User: Which surface of the target, a CSD domain-containing protein from Actinomycetota, does this 72-residue minibinder cover?

Target: MKTSKLKGIVKWFSPENGFGFIESEHGETGDIFVEYSSILMDGFKVLNKGQKVEFELDKDDRGSIAKKVMAIK

Starting binder: SSKERVERVIDSTIDEAGRFAKRQGSAEALYIFRRGFNKLDLDELERMSLESVRRKMRRFAEEVYREVRALQ

Here is the predicted structure of the unmutated complex.
Amino acid sequence: MKTSKLKGIVKWFSPENGFGFIESEHGETGDIFVEYSSILMDGFKVLNKGQKVEFELDKDDRGSIAKKVMAIK
Amino acid sequence: SSKERVERVIDSTIDEAGRFAKRQGSAEALYIFRRGFNKLDLDELERMSLESVRRKMRRFAEEVYREVRALQ
């Protein structure tokens, strides 16, 4: 799929460390890593536990990462 | 409350281990932390006794510290 927008829920996020994990609604195994720099929001980029998000899934040799993460309702 | 104490132990331990791995400045250290986090079952941990949570979280953190230090 050219545009793979996935939905998930923030499982844990540390504003101090600038990263966290997303649980996908699409059955991916393992939690999806998210870094502060991949969050598409104005102002202070913070995600909260339980926050619904939309994101693009990317994969490397060591696991799944989220890109272009955006908070949704 | 007991639930709040469990959550605090979980969150603080993950934060400390993540900070340690991030300060190494390498993708390998961060990947070790990511792998360790993925072994945790947060839903199960929230249902466990405080003592069991402390033991399991300590084990998580010590494994991260050990593996990251082995990169040196």

Advisor: Its helices cover a face of beta strands bearing the target's aromatic Trp12, Phe19, Phe21 and Phe33, along with polar and charged residues in those strands and nearby loops. All structures and outcomes here are computed, not measured in an assay.

User: What does substituting binder glutamate 51 to alanine do?

Advisor: The design ranks about the same. Neither side chain at this helix 4 position keeps contact with the target. The parent sequence, meaning the best so far, stays as it is.

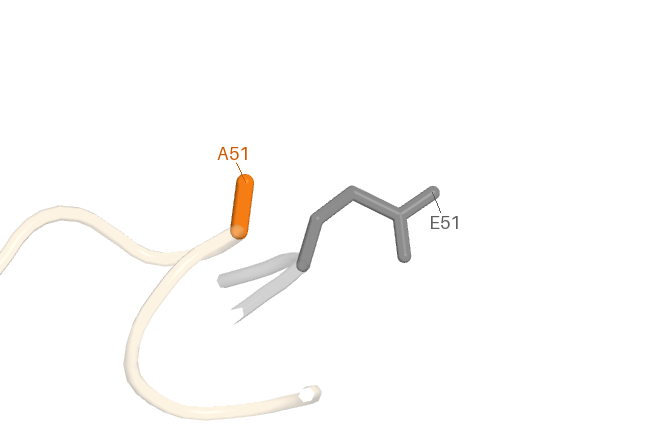
Glutamate 51 (gray) to alanine (orange), with no target residue (blue elsewhere) near enough to draw. These views use one predicted model apiece and draw its polar contacts as dashes; the text goes by what most predictions agree on, which may be fewer bonds.

User: And phenylalanine 37 to asparagine, in helix 2?

Advisor: The modelled interface deteriorates sharply. The phenylalanine rests against target Trp12, Phe21 and Asp31, whereas the variant cannot be placed reliably. A small polar amide probably cannot replace that broad ring.

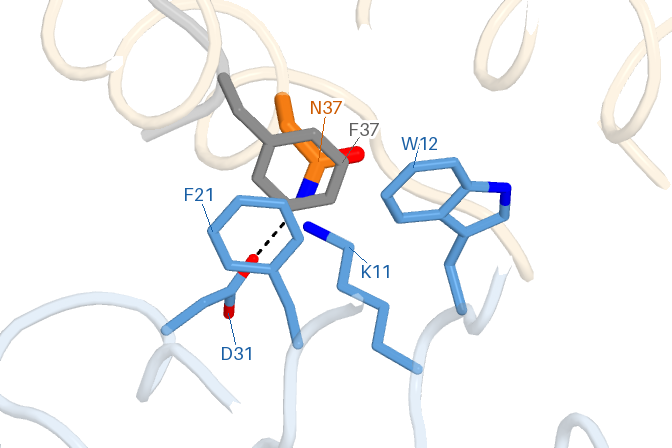
Phenylalanine 37 to asparagine, beside target Lys11, Trp12, Phe21 and Asp31.

User: What about alanine 27 to proline?

Advisor: It is computed to be neutral and is not kept. Neither residue, early in helix 2, steadily touches the target, though binder Asp15 loses its contact with target Trp12.

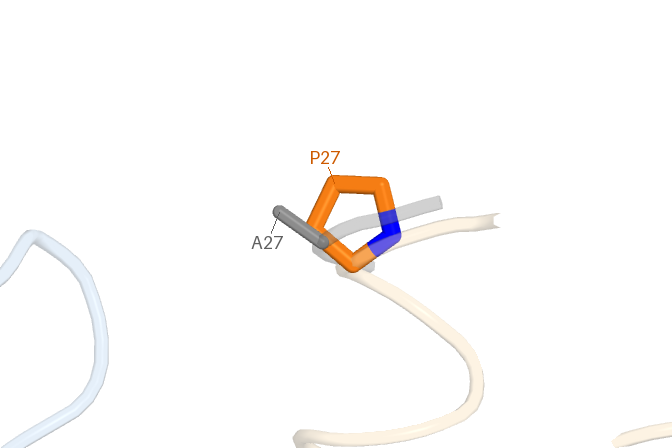
Alanine 27 to proline, with no target residue close enough to show.

User: How does aspartate 11 to tyrosine fare, in helix 1?

Advisor: It ranks level with the parent sequence. The aspartate only grazes target Trp12, while tyrosine lies against Trp12 and Lys49 and hydrogen-bonds to the latter. Binder Asp15 loses its Trp12 contact, possibly offsetting the gain.

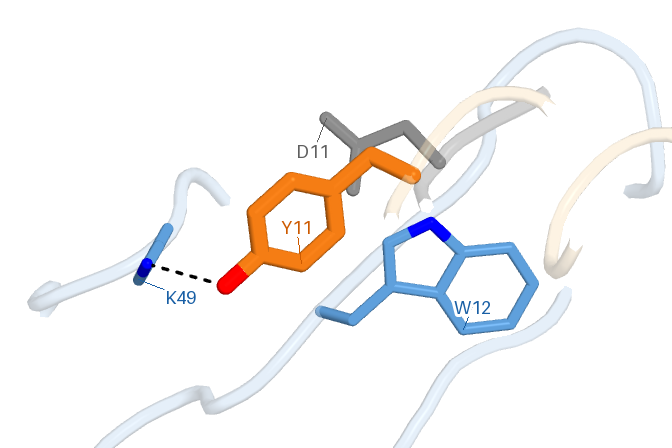
Aspartate 11 to tyrosine, near target Trp12 and Lys49.

User: And the binder's phenylalanine 33 to valine?

Advisor: This is expected to be a weaker binder. The helix 2 ring meets target Phe19 and Phe21, and without it the binder's placement is uncertain. Valine is probably too short to span them.

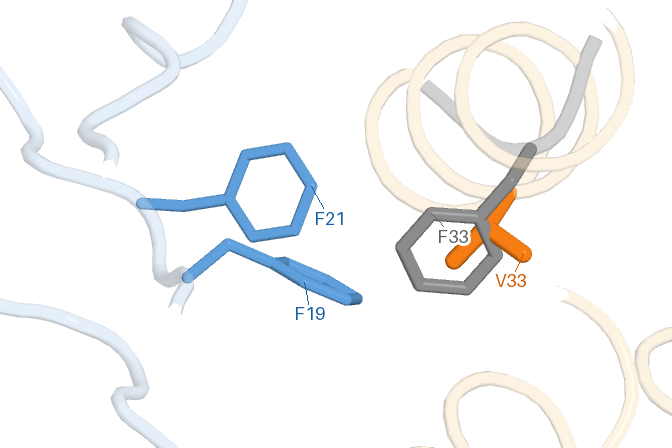
Binder phenylalanine 33 to valine, facing target Phe19 and Phe21.

User: What happens with tyrosine 31 to glycine?

Advisor: The modelled interface improves, and this becomes the parent sequence. The helix 2 tyrosine leans on target Arg62. Glycine hardly reaches it, but binder Arg34 now does, so removing the ring may let the two arginines settle together.

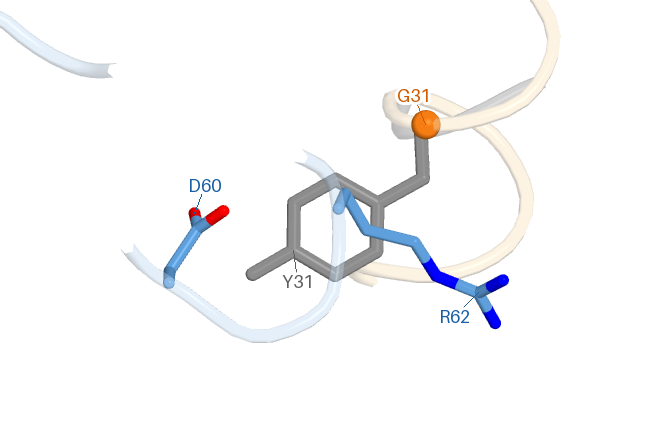
Tyrosine 31 to glycine, near target Asp60 and Arg62.

User: And phenylalanine 37 to tyrosine?

Advisor: Predicted binding is essentially unchanged, so phenylalanine stays. Tyrosine keeps target Phe21 and Asp31 and hydrogen-bonds to the latter, but loses Trp12. Binder Asn38 reaches target Gly30, and binder Asp43 pairs with target Lys11. The gains and the loss seem to balance.

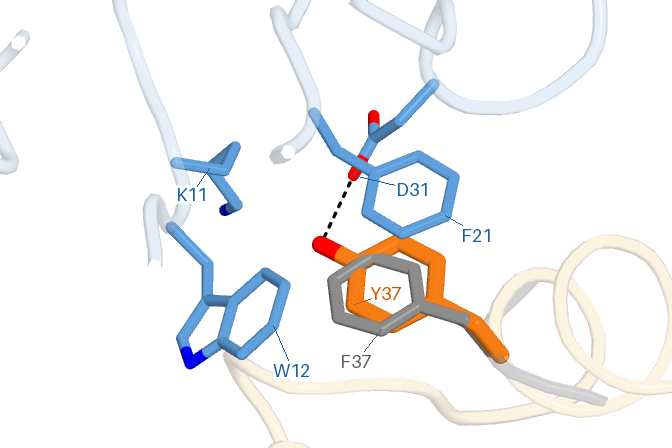
Phenylalanine 37 to tyrosine, among target Lys11, Trp12, Phe21 and Asp31.

User: What of a trial combining aspartate 15 to glutamine with arginine 19 to glutamate?

Advisor: This helix 1 pair is computed to be unfavorable. Gln15 retains a hydrogen bond to target Ser14 and a backbone one to Asn17, but loses aspartate's other Asn17 bond and its Trp12 contact. Binder position 19 only brushes Asn17 before and after. Neither substitution can be blamed alone.

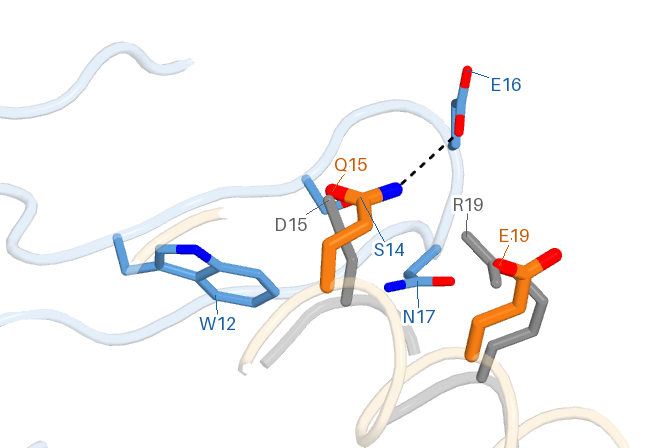
Aspartate 15 to glutamine and arginine 19 to glutamate, with target Trp12, Ser14, Glu16 and Asn17.

User: And glycine 18 to methionine, in the same helix?

Advisor: It is predicted to destabilize the complex greatly. Glycine just skims target Phe19, and the variant has no dependable arrangement on the target. There is probably no room for a long side chain.

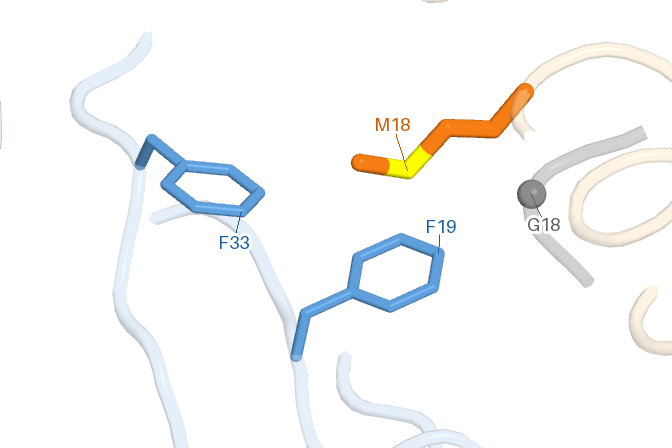
Glycine 18 to methionine, beside target Phe19 and Phe33.

User: How about aspartate 15 to threonine with alanine 27 to proline?

Advisor: The pair ranks higher, and both enter the parent sequence. Thr15 keeps the backbone hydrogen bond to target Asn17, sheds aspartate's other bonds and removes a negative charge near target Glu16. Binder Asp11 and Phe33 gain contacts with target Trp12, while Pro27, like alanine, scarcely meets target Arg62. Relieved repulsion is plausible, since proline was neutral earlier, but no trial isolates threonine.

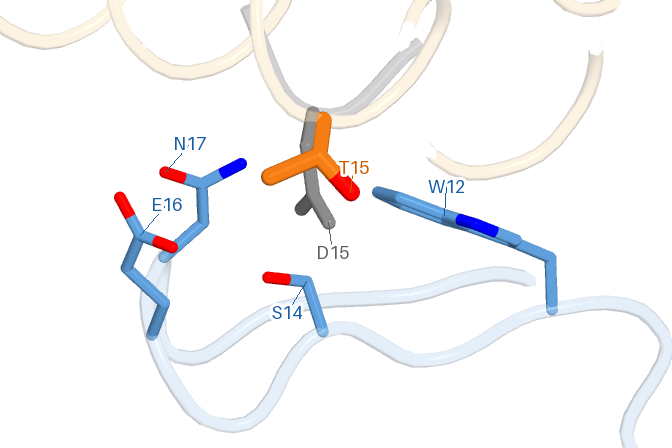
Aspartate 15 to threonine, with target Trp12, Ser14, Glu16 and Asn17.

User: And glutamate 28 to phenylalanine, in helix 2?

Advisor: The ranking hardly moves, and glutamate stays. Its salt bridge to target Arg62 disappears with no lasting replacement, suggesting that this pairing contributes little.

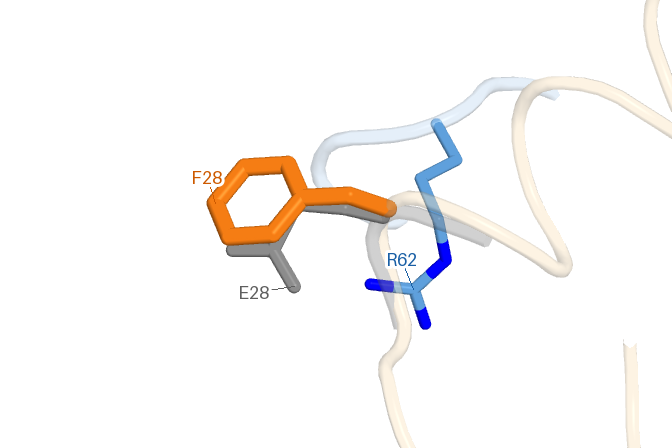
Glutamate 28 to phenylalanine, near target Arg62.

User: What does isoleucine 14 to leucine do?

Advisor: The variant is expected to be a stronger binder and becomes the parent sequence. Both helix 1 side chains sit against target Trp12, but leucine, branching farther from the backbone, may fit better and generally suits helices. Binder Glu7 also gains a salt bridge to target Lys49.

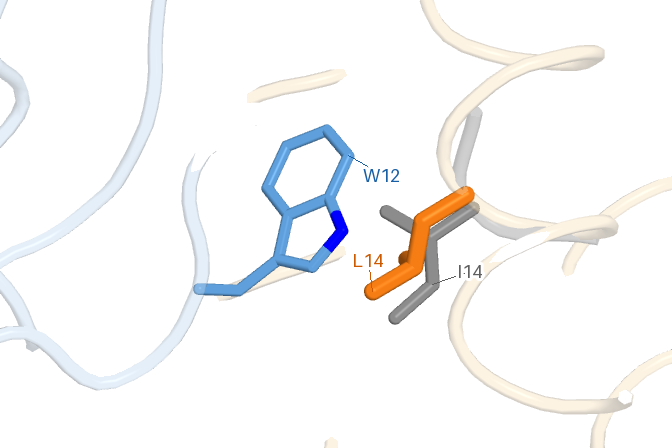
Isoleucine 14 to leucine, against target Trp12.

User: And phenylalanine 37 to valine?

Advisor: It ranks far lower. Valine keeps target Phe21 but loses Trp12 and Asp31, although binder Asp43 gains a salt bridge to target Lys11. Hydrophobicity without the ring's reach appears insufficient.

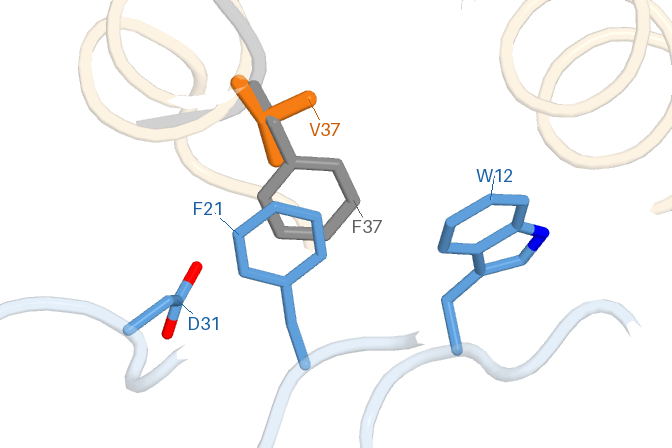
Phenylalanine 37 to valine, with target Trp12, Phe21 and Asp31.

User: What about arginine 19 to leucine with phenylalanine 37 to lysine?

Advisor: The modelled interface deteriorates severely, leaving no trustworthy placement. The substitutions remove both the arginine paired with target Glu16 and the ring against target Trp12, Phe21 and Asp31. Their effects cannot be separated.

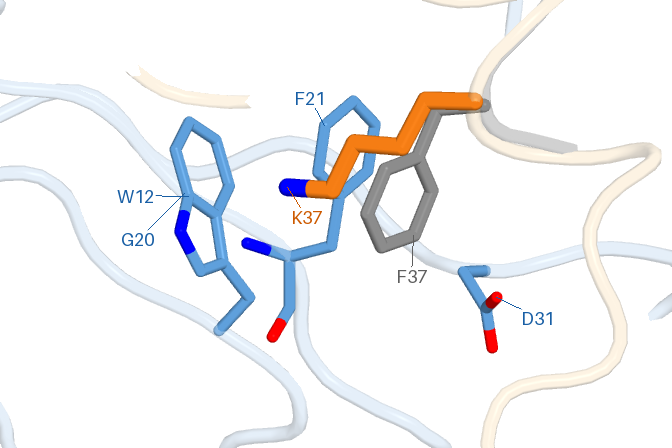
Phenylalanine 37 to lysine, overlaid on the parent's pose, with target Trp12, Gly20, Phe21 and Asp31.

User: And arginine 19 to glutamate with phenylalanine 37 to aspartate?

Advisor: This is computed to be highly unfavorable, again with uncertain placement. The same salt bridge and ring are removed, and the new acids might repel target Glu16 and Asp31. Single substitutions at binder position 37 suggest that losing the ring could suffice.

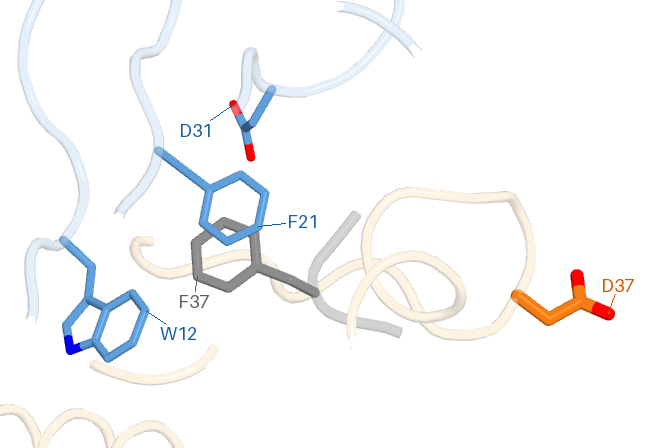
Phenylalanine 37 to aspartate, overlaid on the parent's pose, with target Trp12, Phe21 and Asp31.

User: How does arginine 34 to glutamine fare, in helix 2?

Advisor: It is predicted to destabilize the complex greatly. Arginine lies along target Phe21, Phe33 and Arg62 and forms a salt bridge with Asp60. Glutamine keeps only Phe21, adding hydrogen bonds to the target backbone at Asp31 and Ser64. Binder Glu7 and Glu28 also lose their salt bridges. Both length and charge probably matter.

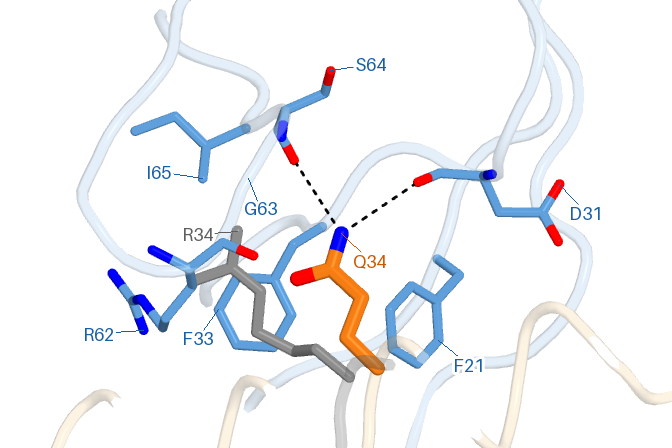
Arginine 34 to glutamine, with target residues including Phe21, Asp31, Phe33 and Ser64.

User: And arginine 34 to methionine?

Advisor: It ranks lower, though less drastically than glutamine. Methionine preserves the contacts with target Phe21, Phe33 and Arg62 and adds Gly63, but cannot pair with Asp60. The salt bridges of binder Glu7 and Glu28 vanish again. A long nonpolar chain seems to do part of arginine's job.

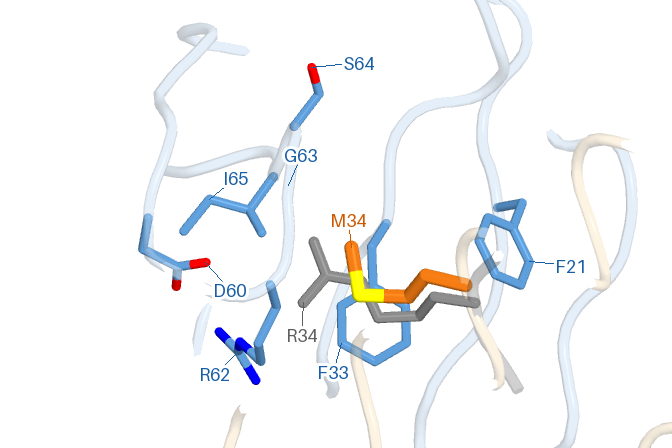
Arginine 34 to methionine, with target residues including Phe21, Phe33, Asp60 and Arg62.

User: Which design ranks highest overall?

Advisor: The one carrying tyrosine 31 to glycine, aspartate 15 to threonine, alanine 27 to proline and isoleucine 14 to leucine. It ranks far above the start, with a confidently predicted interface.

Final binder: SSKERVERVIDSTLTEAGRFAKRQGSPEALGIFRRGFNKLDLDELERMSLESVRRKMRRFAEEVYREVRALQ

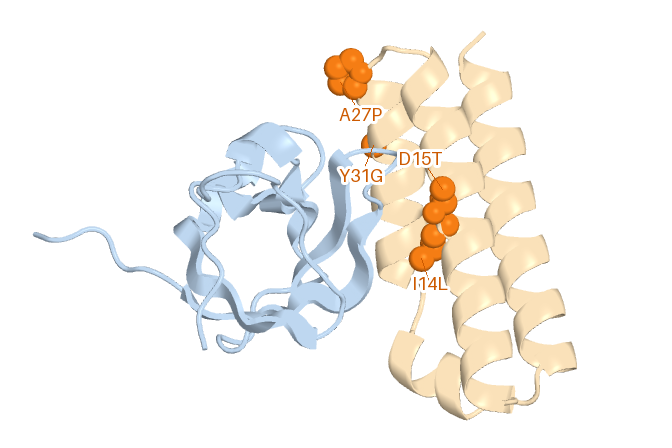
The final complex, with the target pale blue, the binder pale orange and substituted side chains as orange spheres.

User: What does this target want from a binder?

Advisor: The predictions favor covering its aromatic face. On the binder, that means phenylalanine or tyrosine at 37, phenylalanine at 33 and leucine at 14, together meeting target Trp12, Phe19 and Phe21. Arginine is preferred at binder position 34, where it can lie across the rings and still reach target Asp60.

At the edges, they favor binder glycine over tyrosine at 31, and Thr15 together with Pro27. Extra contacts from tyrosine at 11 bring no predicted gain, while positions 28 and 51 tolerate the substitutions tried. The predictions argue against bulk at binder Gly18, pairing Gln15 with Glu19, neutral replacements for Arg34, and giving up the rings at 33 and especially 37.